Interviewer: What is the target, and where does the binder sit?

Designer: It is a bacterial phosphinothricin N-acetyltransferase. A 63-residue minibinder lies against a mostly helical site that also includes a strand and loops. Every structure and binding outcome here is computed, not measured.

Interviewer: The target sequence is: MSITIQNAKEVDLPQLLAIYAPYVEKTAISFEYQAPNLQEFSQRWQSISQTYPYLVAKQDDHILGYAYASPFHPREAYQWLAEITIYLAPHAQGKGIGRLLYQNLGTCLKAQGIVTVLACIATTEHPDDYLTNKSLDFHKHLGFKEIGHFKKSGYKFGHWYDMKWLEKDLAKKSDQPQPIKKFRESKLFQGL

The starting binder is: DSELDRLIRKALAAGQRVAADVGSDANFEDFEAAVQEATDYIRENGTPEDLEDFYVILAANFQ

This is the structural model for those sequences.
């Protein structure tokens, strides 16, 4: 039973939304209040996929999780930084699948010229029914370092939650960086 | 370049051990080290195209 990493395809989107929606509806891991419908989720995927990798982990046609990158910030000066996002099906957690997704995502991003990735993570000093620090611990275990702590910055379920920004360098920052390549235009996209 | 081929094969073999046991910290550490070794060699002795080709091969290893 091997696990594979592939580009997300349109046929995958119902399963990806089924993974994501519970994070919105039942947790503060996502600060979104209402899960998108499939049409909106598809539009987000299409928009991201034009420039950035959007990867799924699969086993026997079941999607175990997905990860993607997006711009850190719209201004051109930030183009060499990307924010990354990951969601796992509950039964896929704690088994190394997230690490595998992030390793493959990192390879794609390096091929594009991205030098630093950032993760924006909801955290709390007082775990509750909606949020623990499991995601924070996962990212720290993978070598991300905390670079900012925004106390009581997101409100959901009647509680203020904290947000932390974590950072991991993928490559050295050149004195003369080349513009990033769009992922869709790369050899790597064609090989996946 | 026979050394490049050797380093690529070493990284791919390590990647296959990760794929066979995705929860193994040791296998993942070996894989990351092999990738770094190949990357350093390519940066010193190869071309930007060699590096891109290596990334393509790495990603395909998990398909």
């Amino acid at each position: 039973m091997s696990i594979t990493i592939q580009n997300a395809k349109e046929v995958d989107l119902p399963q990806l939304l089924a993974i994501y929606a519970p994070y919105v509806e039942k947790t503060a891991i996502s600060f979104e209040y209402q899960a998108p419908n499939l049409q909106e989720f598809s539009q987000r995927w299409q928009s991201i996929s034009q420039t950035y990798p959007y990867l799924v982990a699969k086993q026997d046609d079941h999607i175990l999780g997905y990860a993607y990158a997006s711009p850190f910030h719209p201004r051109e000066a930030y183009q060499w930084l990307a924010e990354i996002t990951i969601y796992l099906a509950p039964h896929a957690q704690g088994k190394g699948i997230g690490r595998l997704l992030y390793q493959n995502l990192g390879t794609c991003l390096k091929a594009q010229g991205i030098v630093t990735v950032l993760a924006c993570i909801a955290t709390t000093e007082h775990p509750d029914d909606y949020l623990t620090n499991k995601s924070l611990d996962f990212h720290k275990h993978l070598g991300f370092k905390e670079i900012g702590h925004f106390k009581k910055s997101g409100y959901k379920f009647g509680h203020w939650y904290d947000m932390k920004w974590l950072e991991k360098d993928l490559a050295k920052k050149s004195d003369q960086p080349q513009p990033i390549k769009k992922f869709r235009e790369s050899k790597l996209f064609q090989g996946l | 370049d026979s050394e490049l081929d050797r380093l690529i094969r070493k990284a791919l073999a390590a990647g296959q051990r990760v794929a066979a046991d995705v929860g193994s910290d040791a296998n993942f550490e070996d894989f990351e080290a092999a990738v770094q070794e190949a990357t350093d060699y390519i940066r010193e002795n190869g071309t930007p195209e060699d590096l891109e080709d290596f990334y393509v091969i790495l990603a395909a290893n998990f398909q």

True or false: F62V would favor binding.

Designer: Binder Phe62 rests against target Ile5 and Leu100, and its backbone hydrogen-bonds to Ile5's. False; predicted binding falls sharply. No reliable pose emerges, perhaps because valine cannot fill the ring's space.

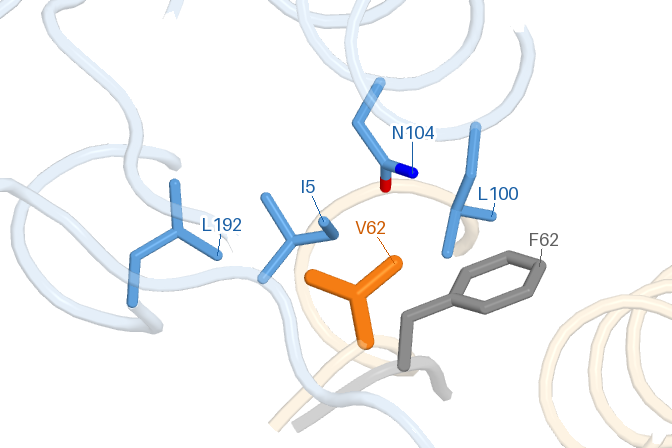
F62V beside target Ile5 and Leu100, with the old side chain gray, the new orange and target residues blue. The close-ups each come from a single predicted structure, whose polar contacts are dashed; some don't hold up in repeat predictions, and the text doesn't count them.

Interviewer: Would D25E with E32Y hurt the binder's grip?

Designer: Binder Asp25 forms a salt bridge with target Arg99, and Glu32 grazes target Gln103. Yes, predicted binding is far weaker. Glu25 hydrogen-bonds to target His141 instead, Tyr32 meets Gln103, and binder Phe28 trades Gln103 for target Leu100. The lost bridge may matter, but neither substitution is isolated.

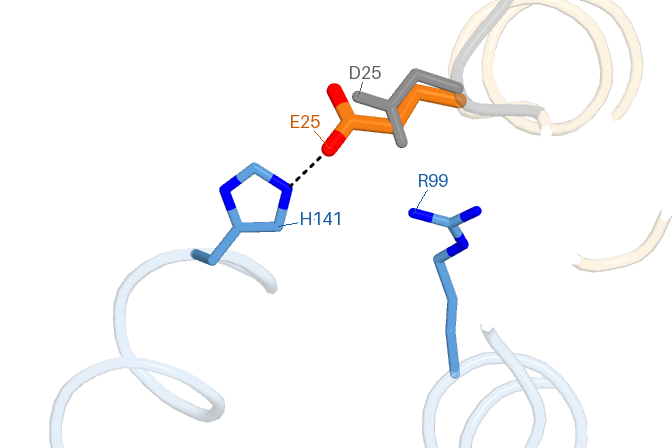
D25E with target Arg99 and His141.

Interviewer: Is F28Q with E49V worth pursuing?

Designer: Phe28, in the binder's second helix, lies against target Arg99 and Gln103; Glu49, in the third, pairs with target Lys187. No, it is expected to bind far worse, and its placement is uncertain.

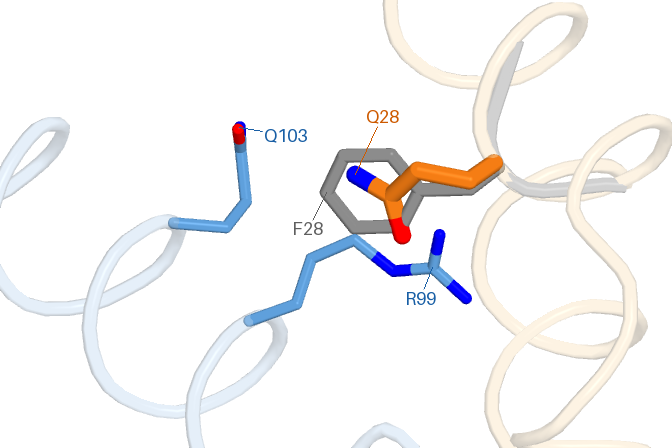
F28Q overlaid on the earlier pose, with target Arg99 and Gln103.

Interviewer: In what direction, if any, would F28Q alone move binding?

Designer: The same ring goes, while Glu49 stays. Steeply downward in the prediction, again without a dependable pose, so this substitution is damaging by itself.

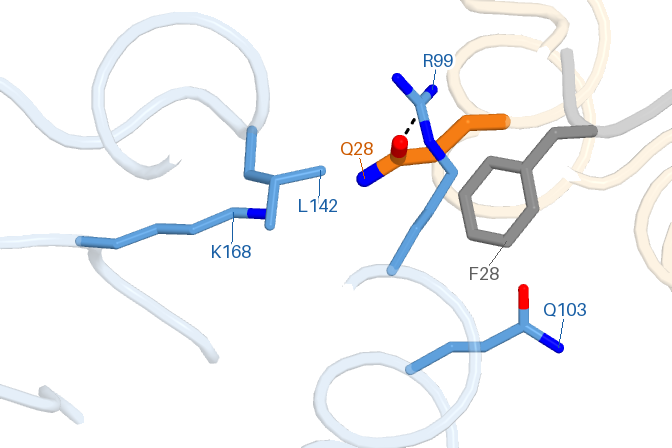
F28Q with target Arg99, Gln103, Leu142 and Lys168.

Interviewer: What happens when the binder carries F28I?

Designer: Isoleucine replaces the ring beside target Arg99 and Gln103. Predicted binding deteriorates greatly, with no settled pose. Hydrophobicity alone seems insufficient here.

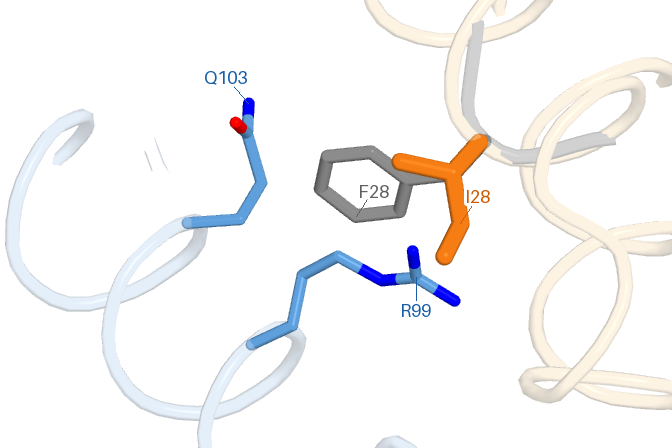
F28I overlaid on the earlier pose, with target Arg99 and Gln103.

Interviewer: True or false: V22W would favor binding.

Designer: Val22, in a binder loop, touches target Ile3 and Gly96, and its backbone hydrogen-bonds to Arg99. False; modelled binding is far worse. The pose is unresolved, and tryptophan may simply be too bulky.

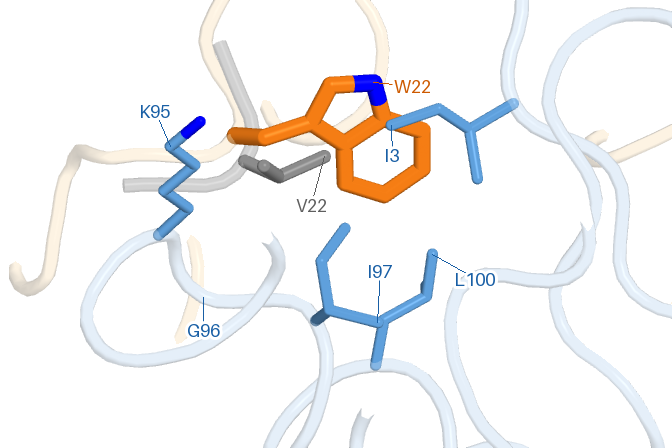
V22W with target Ile3, Gly96 and Leu100.

Interviewer: Would D53Y with Y55D hurt the grip?

Designer: Binder Asp53 pairs with target Lys187, while Tyr55 covers target Thr107, Lys110 and Ala111. Yes, a severe loss is predicted, with no convincing pose. Losing either the charge pair or the ring could be responsible.

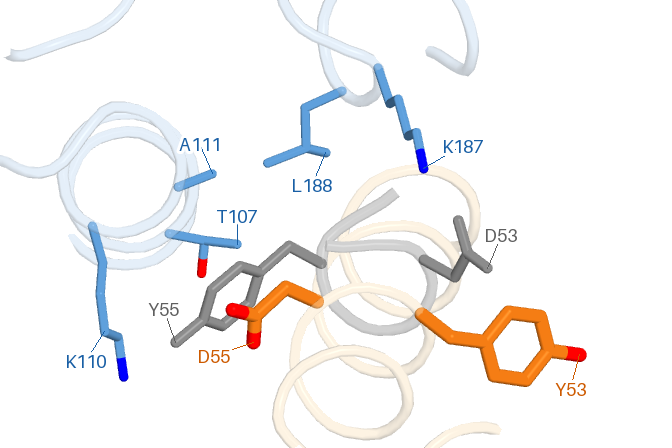
Y55D and D53Y with target Thr107, Lys110 and Lys187.

Interviewer: Is F28N worth pursuing?

Designer: A small amide replaces the ring against target Arg99 and Gln103. No, computed binding is far worse. No clear pose forms, which suggests this baseline depends on the ring's broad surface.

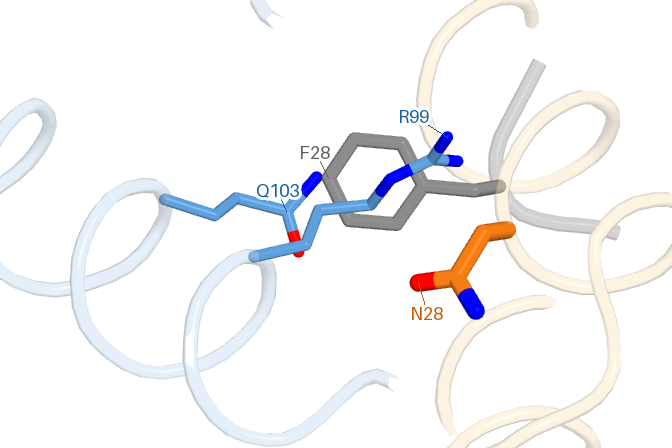
F28N with target Arg99 and Gln103.

Interviewer: Which way would F28Y with F62Y move binding?

Designer: Phe28 meets target Arg99 and Gln103, and Phe62 meets target Ile5 and Leu100. Far downward, by prediction. Both tyrosines keep those contacts, and Tyr62 adds target Asn104, so the contacts don't explain the drop.

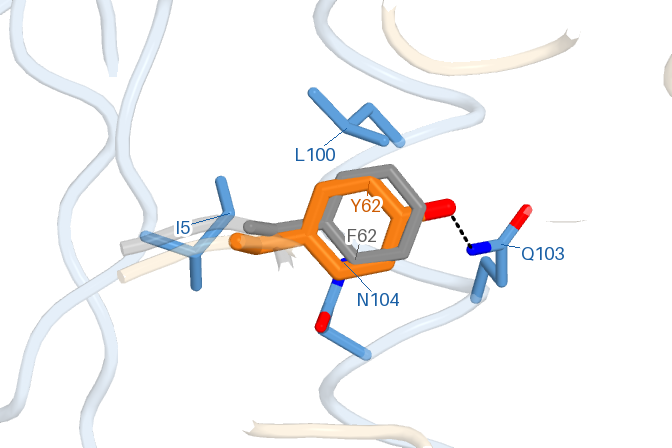
F62Y with target Ile5, Leu100 and Asn104.

Interviewer: What happens with G23Q and F62T?

Designer: Binder loop residue Gly23 skims target Lys95 and Arg99; Phe62 sits on target Ile5 and Leu100. Predicted binding deteriorates sharply. Gln23 leans on Lys95 and binder Phe28 gains Leu100, while Thr62 hydrogen-bonds to target Asn104 but loses the old contacts. That loss plausibly contributes, as with F62V.

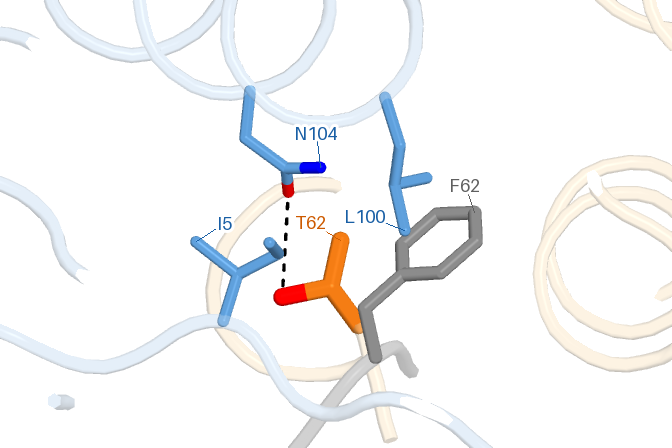
F62T with target Ile5, Leu100 and Asn104.

Interviewer: True or false: F28M with Y55T would favor binding.

Designer: Phe28 contacts target Arg99 and Gln103, and Tyr55 contacts target Thr107, Lys110 and Ala111. False; expected binding is much weaker. With no trustworthy pose and both rings gone, the blame can't be divided.

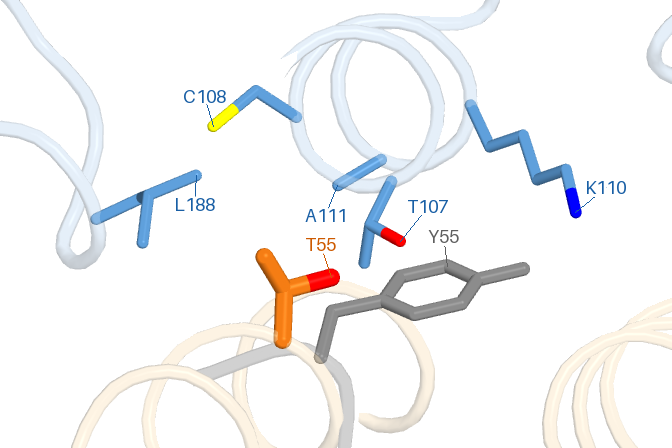
Y55T with target Thr107, Lys110 and Ala111.

Interviewer: Would T39E hurt the grip?

Designer: Thr39, in the binder's second helix, has no consistent target contact. No, predicted binding improves, and this design becomes the baseline. Glu39 forms a salt bridge with target Lys110, probably because it supplies both reach and negative charge.

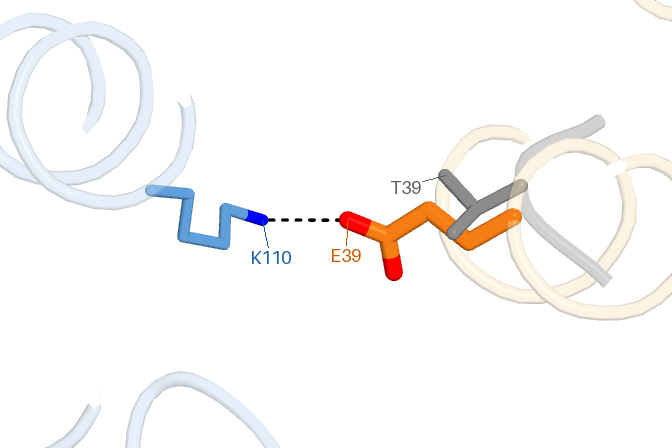
T39E with target Lys110.

Interviewer: Is adding A59L worth pursuing?

Designer: Ala59, in the binder's third helix, touches target Leu188 and Leu192. Yes, it is predicted to bind better and joins the baseline. Leu59 keeps both and reaches target Asn104, Thr107 and Cys108, apparently filling space that alanine leaves open. Binder Tyr55 also gains Leu188, and binder Gln63 hydrogen-bonds to target Ile5's backbone.

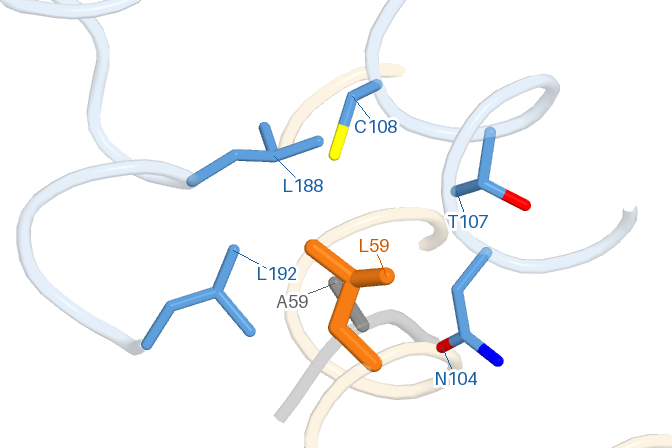
A59L with target Asn104, Thr107, Cys108, Leu188 and Leu192.

Interviewer: In what direction would E29D with I57Q move binding?

Designer: Neither binder Glu29 nor Ile57 touches the target consistently. Upward, by prediction, so both substitutions carry forward. Asp29 forms a salt bridge with target Arg99, while Gln57 has no regular partner. Binder Leu58 gains target Thr107, and binder Val22 leaves target Gly96 and Leu100. The bridge is a plausible cause, though the effects aren't separated.

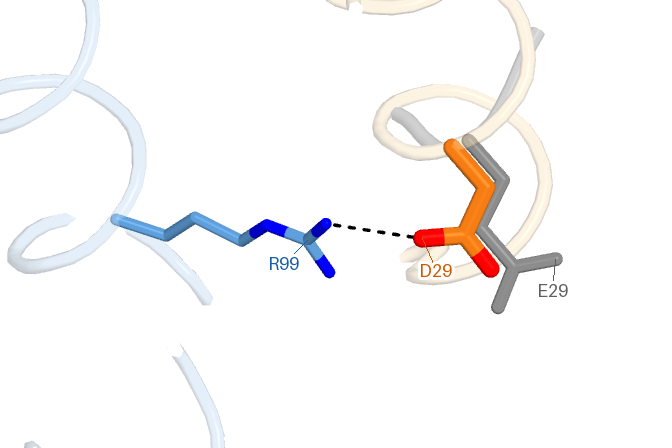
E29D with target Arg99.

Interviewer: What happens when this baseline carries F28H?

Designer: Phe28 now rests on target Arg99 and Leu100. Predicted binding stays about level, so the baseline stands. His28 keeps both contacts, perhaps because it too is a flat ring. Binder Val22 gains target Gly96, Ile97 and Leu100, while Phe62 loses target Asn104.

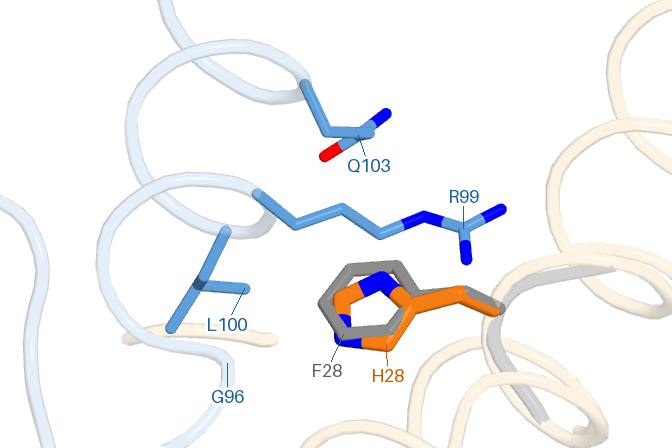
F28H with target Arg99 and Leu100.

Interviewer: True or false: F28G with R43M would favor binding.

Designer: Phe28 has those same partners, and binder Arg43 brushes target Ala171. False; modelled binding is essentially unaffected, and neither is kept. Gly28 hardly reaches the target and Met43 has no lasting contact, while Val22 gains target Ile3, Gly96 and Ile97. Contacts added since the start may make the ring dispensable.

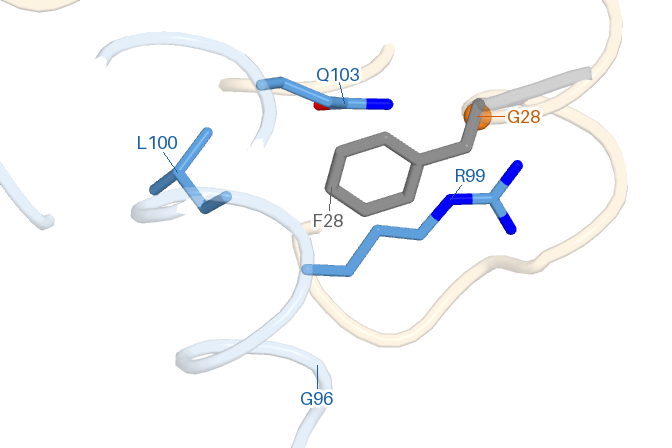
F28G with target Arg99, Leu100 and Gln103.

Interviewer: Would D25Q with F31S hurt the grip?

Designer: Asp25 pairs with target Arg99 and hydrogen-bonds to His141; binder Phe31 lies on target Gln103. No, binding is expected to hold steady, and the baseline stays. Gln25 hydrogen-bonds to Arg99 and His141, and Ser31 to Gln103. Binder Asp29 and Glu32 lose their Arg99 bridges, but new contacts, including Val22's backbone bond to Arg99, may compensate.

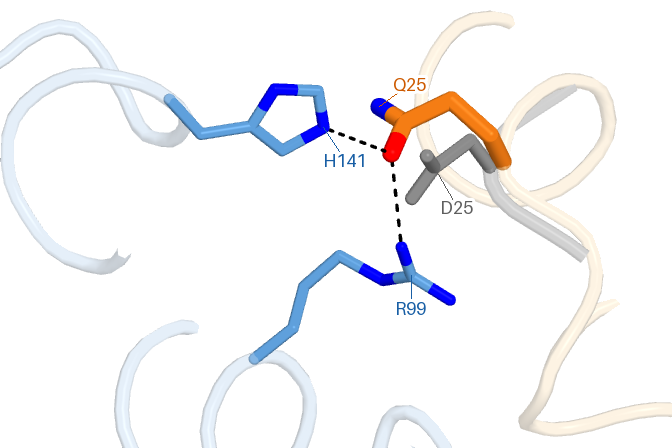
D25Q with target Arg99 and His141.

Interviewer: Is R43Q with V56A worth pursuing?

Designer: Arg43 grazes target Ala171, and binder Val56 touches target Lys187 and Leu188. Not for binding, which is predicted to be about unchanged. Gln43 has no steady partner, Ala56 keeps only Leu188, and binder Glu49 loses its Lys187 bridge. The lost contacts seem to matter little here.

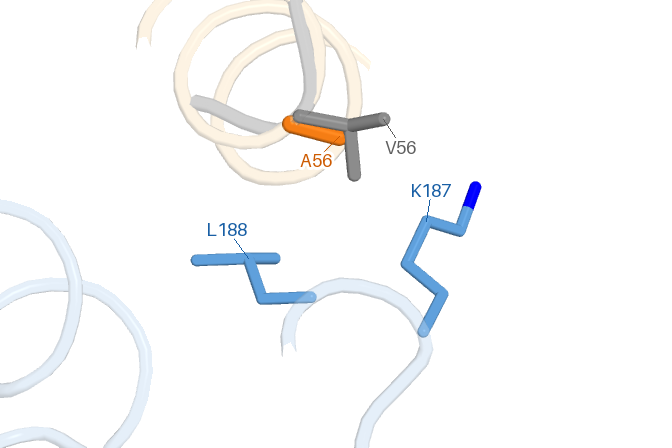
V56A with target Lys187 and Leu188.

Interviewer: Which design ranks highest overall?

Designer: The one carrying E29D, T39E, I57Q and A59L. It is predicted to bind far better than the start, with a confidently modelled interface.

Its sequence is: DSELDRLIRKALAAGQRVAADVGSDANFDDFEAAVQEAEDYIRENGTPEDLEDFYVQLLANFQ

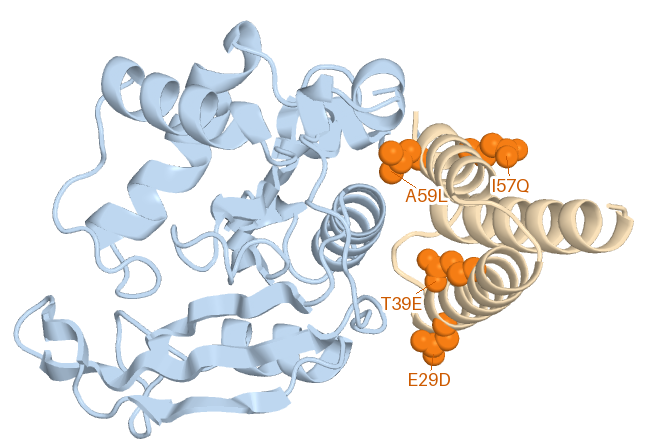
The final complex, with the target pale blue, the binder pale orange and side chains that differ from the start as orange spheres.

Interviewer: So what does this target want from a binder?

Designer: The predictions favor hydrophobic packing bordered by acidic side chains. On the binder's third helix, that means Tyr55 against target Thr107, Lys110 and Ala111, leucine at 59 near target Cys108 and Leu188, and phenylalanine at 62 against target Ile5 and Leu100. Around these, binder acids at 25, 29 and 32 meet target Arg99, Glu39 meets target Lys110, and acids at 49, 52 and 53 meet target Lys181 and Lys187.

They disfavor valine at 62 and tryptophan at 22. Replacing Tyr55 with small polar residues also looks risky, though that evidence comes only from paired substitutions. Phenylalanine at 28 is the safe choice: the starting interface tolerates none of the replacements tried, whereas the improved one accepts histidine and, alongside R43M, even glycine.